Scientist: The target is translation initiation factor IF-1 from Limisphaerales.
Target sequence: MPGRGQWTVDAEVIACLAPGVYRARLANGHELVAFVRGRARMNAPAWQPGDHVQVVLSAYDLSSGQIVWNQESKAL
Starting binder, a minibinder of 84 residues: SFDDMVNEAVEGLKVMIRNFVRREARRTGSKRRALRAGRRFGRKAADIMIDIKLQVGEIKPSQADEVRRRLDKAIREAIAEAAQ

Modelled complex:
């Protein structure tokens, strides 16, 4: 298990702020910056407004979170 | 355990409040205003935490009031520490 105080949550992409960086919104209405970490940005999908992503959030910072996605499944 | 899970949330909240107050005091030059804003920030953050914990199943609806009480206490403690 990841350490306590972390969650993986579904978020809806609201806008693209930069390559690999998005404004996203949780079901509870909370908005955050969802980002792709590091070099993975070069190979990440380009999500569009309305798409859903999985975001890892920490109890230590609710303002941003890392996007995680399954690179093997629908990559083609 | 439930207590361990809540204690981690309490620690995260305190860290967020401490950082927020420090940043706000630097931006505005007013510790008093930063503390007031920090209390508001902390209440909003606690609400978001509880909603997330319910959504992901970490807590049951019947546990939400107890978690809120502990997070409210954490807010008071963090503000008091920052005010010293």
């Amino acid at each position: 298990m990841p350490g306590r105080g972390q969650w993986t949550v579904d978020a809806e992409v609201i806008a693209c702020l930069a390559p690999g960086v998005y404004r996203a919104r949780l079901a509870n209405g909370h908005e955050l910056v969802a980002f792709v970490r590091g070099r993975a940005r070069m190979n990440a999908p380009a999500w569009q407004p309305g798409d859903h992503v999985q975001v890892v959030l920490s109890a230590y910072d609710l303002s941003s979170g890392q996007i995680v996605w399954n690179q093997e499944s629908k990559a083609l | 355990s439930f207590d361990d899970m809540v204690n981690e949330a309490v620690e995260g909240l305190k860290v967020m409040i401490r950082n927020f107050v420090r940043r706000e005091a630097r931006r505005t030059g007013s510790k008093r205003r930063a503390l007031r804003a920090g209390r508001r920030f902390g209440r909003k953050a606690a609400d978001i935490m509880i909603d997330i914990k319910l959504q992901v199943g970490e807590i049951k609806p019947s546990q939400a009031d107890e978690v809120r009480r502990r997070l409210d206490k954490a807010i008071r403690e963090a503000i008091a520490e920052a005010a010293q």
All binding here, like every structure, is computed by a structure prediction model; no assay has measured any of it.

Scientist: The first design changes two binder residues: E to W at position 11, on helix 1, and K to P at position 53, on helix 2. How does it fare?

Colleague: The pair is predicted to weaken binding greatly, so the starting binder remains the parent sequence. There, E11 lies against the target's Y60 and K53 against its W7. The new design has no pose that can be trusted, so its contacts can't be read. Proline tends to break helices, which may be part of the problem, but the tryptophan changes at the same time and neither can be blamed alone.

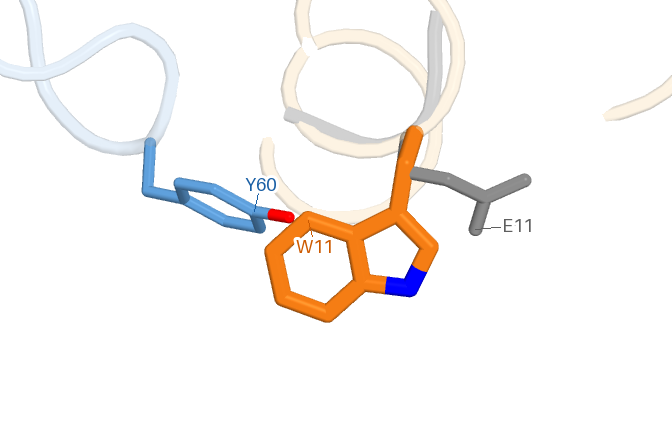
E to W at position 11, with the target's Y60; the old side chain is gray, the new one orange and the target blue, and the variant is laid onto the earlier design's pose. Here and below, any dashes link polar atoms that lie close in one sampled model; the discussion ignores those that don't recur across predictions.

Scientist: Next, two substitutions on helix 1: E to G at position 8 and M to F at position 16.

Colleague: Together they are predicted to be very harmful, and neither is kept. In the parent sequence, E8 touches the target's R4, G5 and Y60 and hydrogen-bonds to Y60, while M16 covers Y60, D61 and L62. The model finds no reliable pose for the new pair. Glycine has no side chain with which to replace any of E8's contacts, which probably doesn't help, but the share due to phenylalanine is unknown.

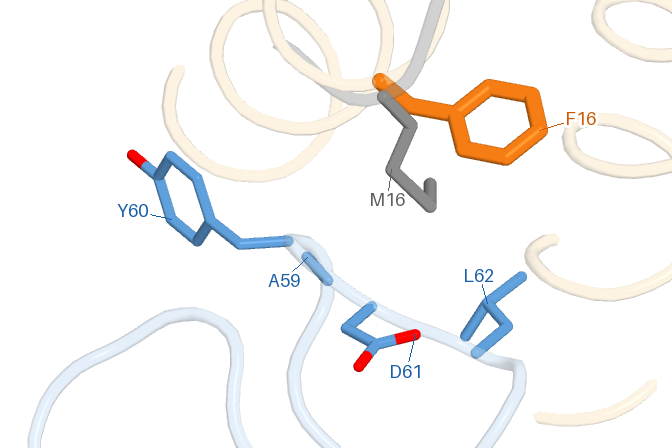
M to F at position 16, with the target's A59, Y60, D61 and L62; the variant is laid onto the earlier design's pose.

Scientist: What about G to I at position 12, on helix 1, together with I to E at position 52, on helix 2?

Colleague: Binding is predicted to weaken greatly, and the parent sequence stands. Originally G12 only grazes A59 and Y60, while I52 sits against the target's W7 and L26. In the new design the binder settles in a different pose: I12 now meets G5, Q6 and W7, and E52 keeps L26 while hydrogen-bonding to the backbone of A27 and N28. A charged side chain is likely a poor substitute for isoleucine beside W7 and L26, though the added bulk at position 12 could equally have shifted the pose.

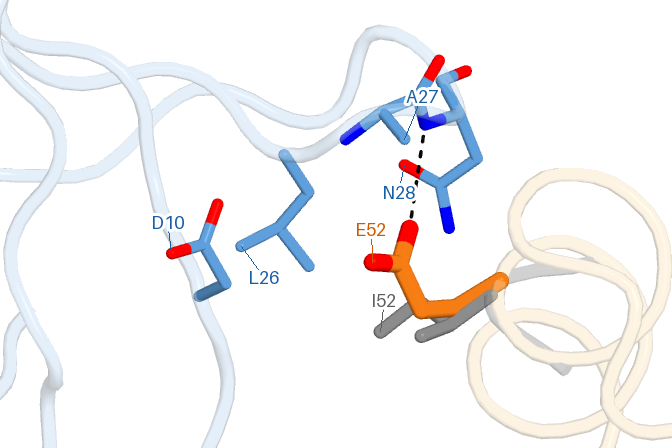
I to E at position 52, with the target's D10, L26, A27 and N28; the old binder is laid onto the new pose.

Scientist: Back on helix 1, consider E to Y at position 8 with A to V at position 9.

Colleague: This design is predicted to be strongly harmful and is dropped. E8 has the contacts with R4, G5 and Y60 described before, and A9 merely brushes A59. No dependable pose comes out for the variant. Both new side chains are larger than the old ones, so crowding is a fair guess, but the contacts can't confirm it or say which substitution matters more.

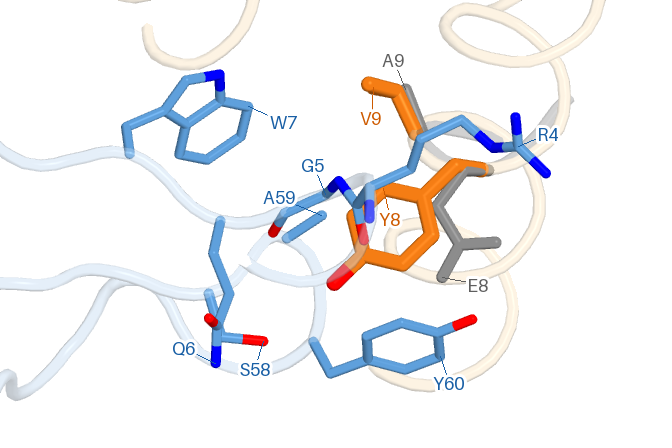
E to Y at position 8 and A to V at position 9, with the target's R4, G5, Q6, W7, S58, A59 and Y60; the variant is laid onto the earlier design's pose.

Scientist: Now a single substitution on helix 2: I to T at position 48.

Colleague: It is predicted to strengthen binding, by a clear margin, and T48 becomes part of the parent sequence. I48 rests on the target's H30 and L62. T48 keeps both contacts and adds a hydrogen bond to N28, and the neighbouring D51 gains one to N28 as well. The likely reason is that threonine is compact enough to stay in place, yet has a hydroxyl group to offer a polar neighbour.

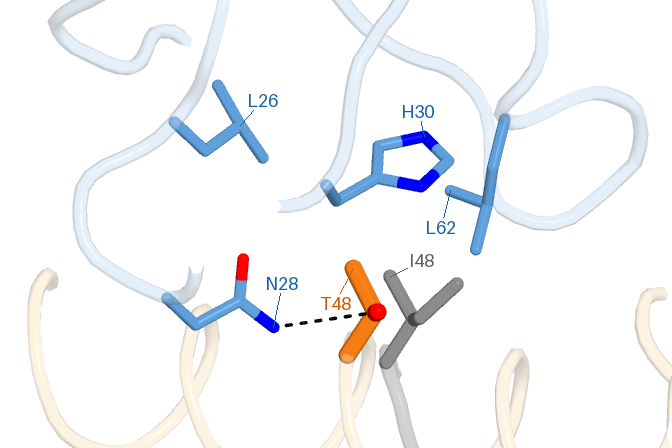
I to T at position 48, with the target's L26, N28, H30 and L62.

Scientist: With T48 in place, what do L to M at position 13, on helix 1, and K to S at position 53, on helix 2, do?

Colleague: The pair is predicted to be harmless, with binding about level, so the parent sequence doesn't change. Position 13 only skims A59 with either residue. At position 53, lysine's packing against W7 gives way to a hydrogen bond from serine to the same residue. Around them, E11 gains contact with Y60 and M49 with W7, while E58 no longer packs on W7. Small gains and losses may simply cancel.

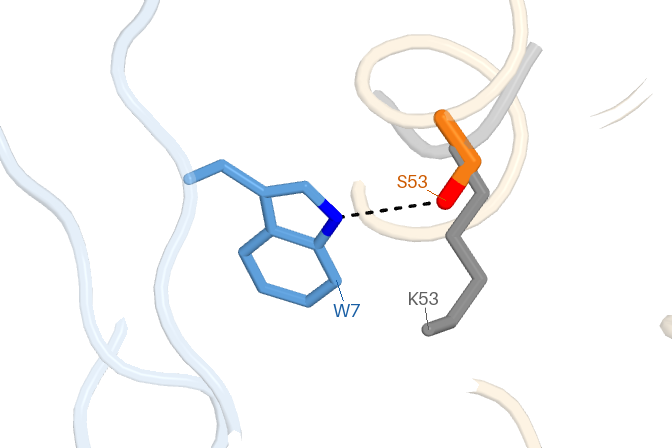
K to S at position 53, with the target's W7.

Scientist: Then E to R at position 8, on helix 1, with E to I at position 58, in the loop after helix 2.

Colleague: That is predicted to weaken binding severely, and it isn't carried forward. In the parent sequence, E8 touches R4 and Y60 and hydrogen-bonds to Y60, and E58 both packs on W7 and hydrogen-bonds to it. The variant has no trustworthy pose. Arginine would put a positive charge near the target's own R4, a probable source of repulsion. Isoleucine, for its part, can't make the side-chain hydrogen bond that E58 makes, so the blame may be shared.

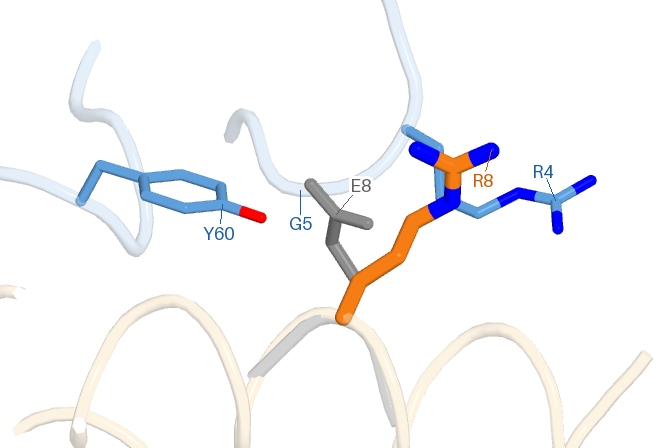
E to R at position 8, with the target's R4, G5 and Y60; the variant is laid onto the earlier design's pose.

Scientist: Position 48 again: T to Q, alone.

Colleague: A large loss of binding is predicted, and T48 stays. Glutamine still touches H30, but the hydrogen bond to N28 and the contact with L62 both disappear. Nearby, I52 loses its contact with V9. Glutamine is polar too, so polarity alone doesn't seem to be enough here; its greater length probably suits the spot less well than threonine's compact shape.

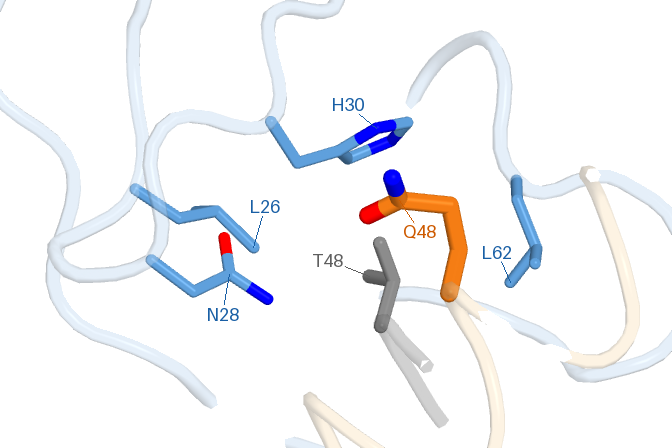
T to Q at position 48, with the target's L26, N28, H30 and L62.

Scientist: Two substitutions on helix 2: A to L at position 45 and I to V at position 52.

Colleague: They are predicted to be very harmful together, and the parent sequence is kept. A45 only grazes L62, and leucine packs on it properly. I52 reaches W7, V9 and L26; valine, one carbon shorter, keeps the first two and loses L26. V56 picks up W7, but E8 on the other helix loses both its packing and its hydrogen bond with Y60. The shorter side chain at 52 may well matter, though the larger one at 45 could also have disturbed the fit.

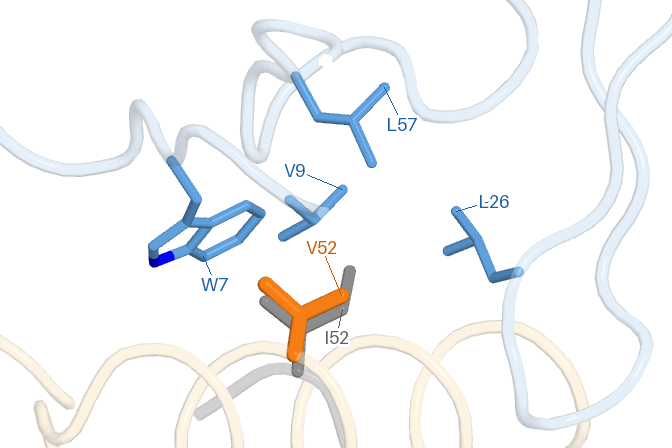
I to V at position 52, with the target's W7, V9, L26 and L57.

Scientist: On helix 1, M to N at position 16, by itself.

Colleague: Binding is predicted to weaken greatly, so M16 remains. Methionine covers Y60, D61 and L62. Asparagine gains hydrogen bonds to the backbone of A59 and L62 and still touches D61 and L62, but it gives up Y60. Elsewhere, K44 gains a hydrogen bond to the backbone of N28 and M49 gains L62, while E8 loses its hydrogen bond to Y60, T48 its contact with L62 and D51 its packing on N28. Asparagine is probably too short to cover Y60, and the new hydrogen bonds don't make up for it.

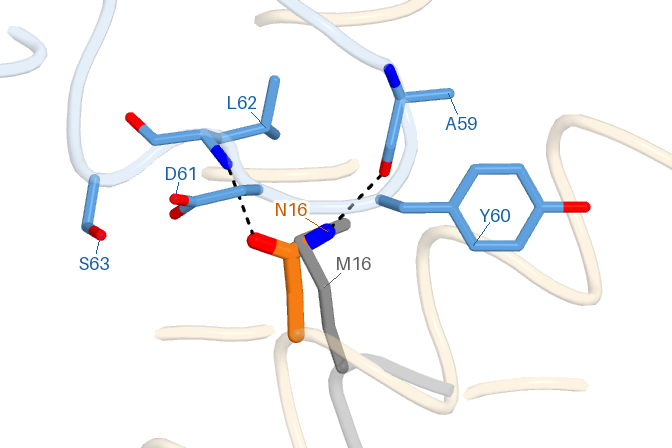
M to N at position 16, with the target's A59, Y60, D61, L62 and S63.

Scientist: E to Y at position 8 once more, this time with E to Q at position 58.

Colleague: This too is predicted to be strongly harmful, and neither substitution is kept. The pose can be read this time: Y8 packs on R4, G5, A59 and Y60 but lacks E8's hydrogen bond to Y60, and Q58 keeps the hydrogen bond to W7 but not the packing. Tyrosine touches plenty of the target, so contact alone doesn't explain the result. Losing a negative charge near R4 may contribute, at either position 8 or the pair as a whole.

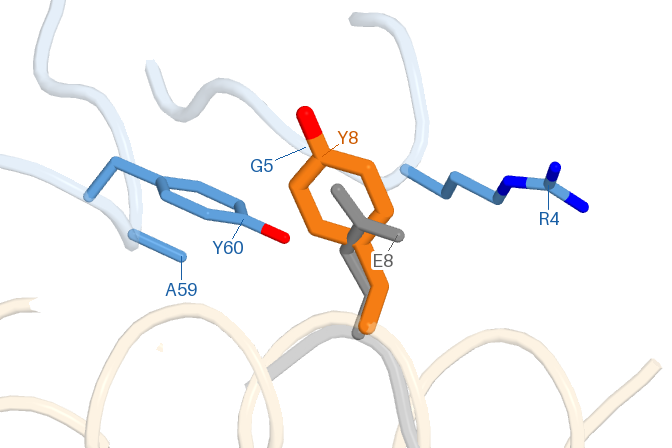
E to Y at position 8, with the target's R4, G5, A59 and Y60.

Scientist: What happens with M to Q at position 16 and K to M at position 53?

Colleague: The pair is predicted to strengthen binding plainly, and both substitutions enter the parent sequence. Q16 hydrogen-bonds to the backbone of A59 and L62 while still packing on Y60 and D61. M53 stays against W7, as lysine did, and M49 now touches W7 too. Glutamine is one carbon longer than asparagine, which may be why it can form those hydrogen bonds without giving up Y60. How the gain divides between positions 16 and 53 isn't settled by this design.

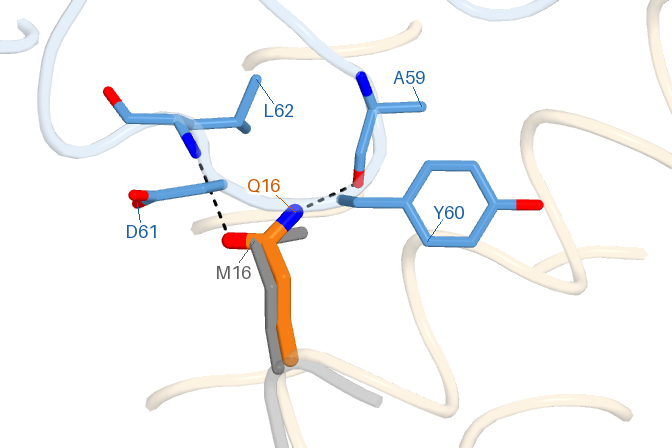
M to Q at position 16, with the target's A59, Y60, D61 and L62.

Scientist: From that new parent sequence, try V to E at position 15, on helix 1.

Colleague: It is predicted to be harmless: binding hardly moves, and V15 is retained. Valine and glutamate both pack on Y60. The contact survives a change from greasy to charged, which suggests the spot isn't deeply buried.

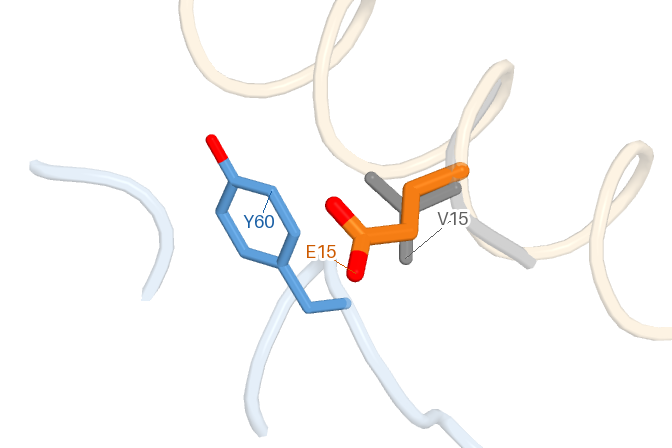
V to E at position 15, with the target's Y60.

Scientist: And E to S at position 8, with nothing else changed?

Colleague: Also about neutral by prediction, so E8 stays. Serine touches only R4, and the contacts with G5 and Y60 go, along with the hydrogen bond to Y60. That bond therefore looks dispensable in this parent sequence. A small, uncharged side chain seems to be tolerated, perhaps because it neither crowds nor repels R4.

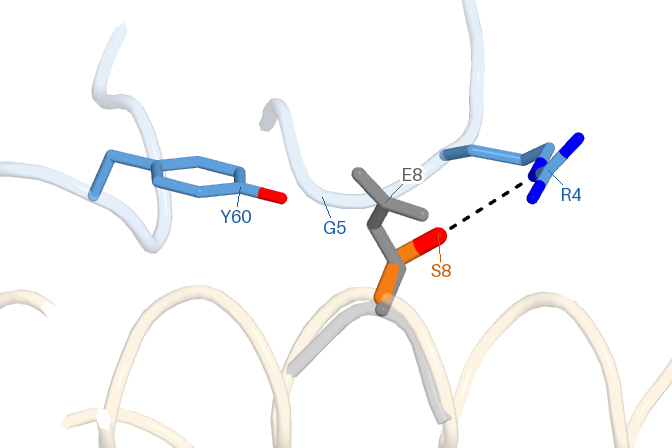
E to S at position 8, with the target's R4, G5 and Y60.

Scientist: On helix 2, D to N at position 47.

Colleague: No real change in binding is predicted, and D47 is kept. Either residue lies at the rim and just grazes N28. Removing a charge probably matters little where there is so little contact.

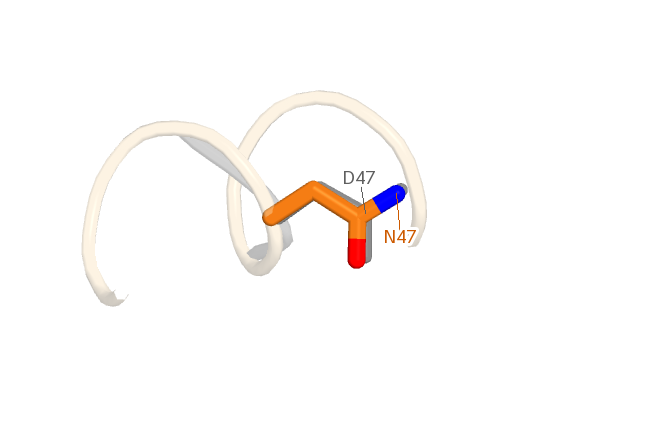
D to N at position 47; no target residue is close enough to be drawn.

Scientist: Now E to S at position 8 combined with M to I at position 49, on helix 2.

Colleague: The combination is predicted to be harmless, and the parent sequence is unchanged. S8 again keeps only R4. M49 packs on W7, A59 and L62; isoleucine holds W7 and L62 and lets A59 go, while V56 gains contact with W7. One greasy side chain replaces another, which likely explains the small effect.

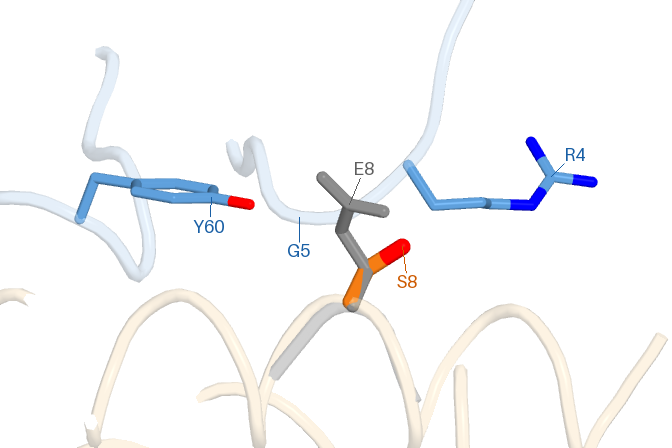
E to S at position 8, with the target's R4, G5 and Y60.

Scientist: L to F at position 13, on helix 1?

Colleague: This one is predicted to weaken binding, though less drastically than the worst designs, and L13 stays. Leucine barely meets A59. With phenylalanine, the binder's backbone at position 13 hydrogen-bonds to the backbone of A59, and E8 loses its packing and hydrogen bond with Y60. Serine at position 8 gives up those same contacts at no predicted cost, so their loss doesn't explain the drop. The bulkier ring may crowd the helix against the target, but the contacts don't prove it.

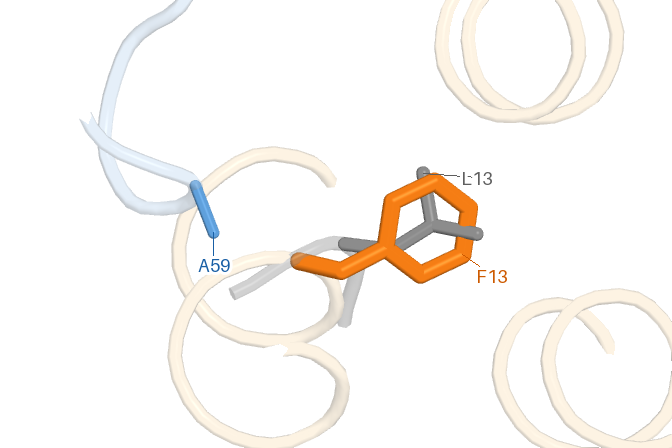
L to F at position 13, with the target's A59.

Scientist: And Q to I at position 16?

Colleague: Predicted binding stays about the same, so Q16 is kept. Isoleucine loses the hydrogen bonds to the backbone of A59 and L62, but it packs on Y60, D61 and L62. Greasy contact with L62 may offset the lost polar ones. Both residues cover Y60, which asparagine doesn't.

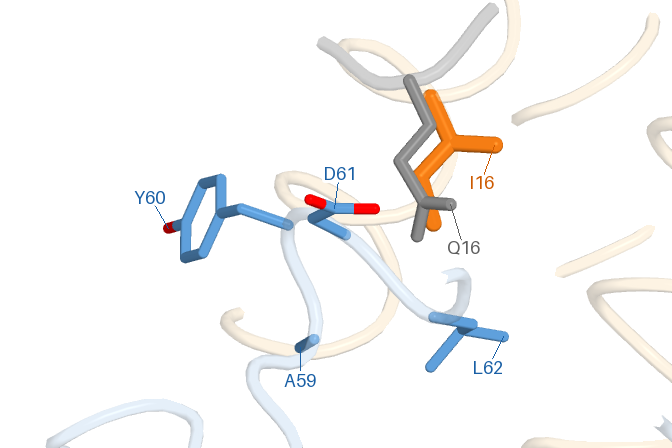
Q to I at position 16, with the target's A59, Y60, D61 and L62.

Scientist: Which sequence comes out best overall?

Colleague: The parent sequence as it now stands, which carries I to T at position 48, M to Q at position 16 and K to M at position 53. It is predicted to bind far more strongly than the starting binder, with a confident interface.
Best sequence: SFDDMVNEAVEGLKVQIRNFVRREARRTGSKRRALRAGRRFGRKAADTMIDIMLQVGEIKPSQADEVRRRLDKAIREAIAEAAQ

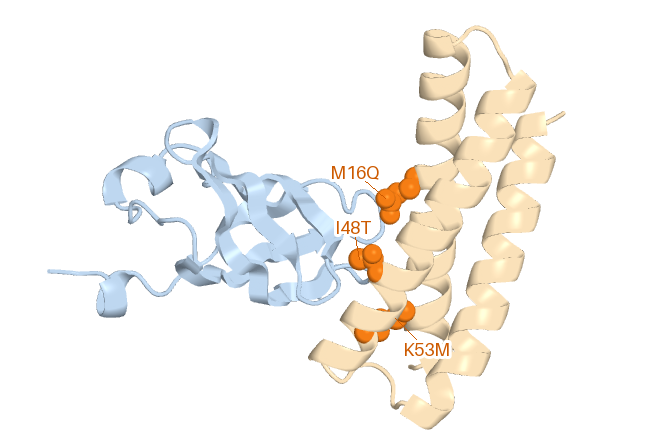
The whole final complex, with the target in pale blue, the binder in pale orange and the side chains that differ from the start as orange spheres.

Scientist: So what does this target want from a binder?

Colleague: The predictions favor two helices that divide the work. On helix 2, position 52 faces W7, V9 and L26 and favors isoleucine; valine and glutamate both do badly there, though each came with another substitution. Position 48 wants a compact side chain that can also hydrogen-bond to N28: threonine beats isoleucine, and glutamine fails. Position 49 accepts methionine or isoleucine against W7. Position 53 accepts lysine, serine or methionine near W7, while proline is best avoided, even though it was only seen alongside another substitution.

On helix 1, position 16 needs enough length or bulk to cover Y60. Methionine, glutamine and isoleucine all manage that, and asparagine doesn't. Position 8, near R4, takes glutamate or serine; arginine and tyrosine are poor bets, with the caveat that they were never tested alone. Position 13 has room for leucine or methionine but not, it seems, for phenylalanine. Positions 15 and 47 are forgiving, at least for the one substitution tried at each.

Some contacts remain untested. D4 forms a salt bridge with R4 and D51 hydrogen-bonds to N28, so keeping both is sensible. E58 hydrogen-bonds to W7, and it changed only in designs that also altered position 8, so its own importance is still open.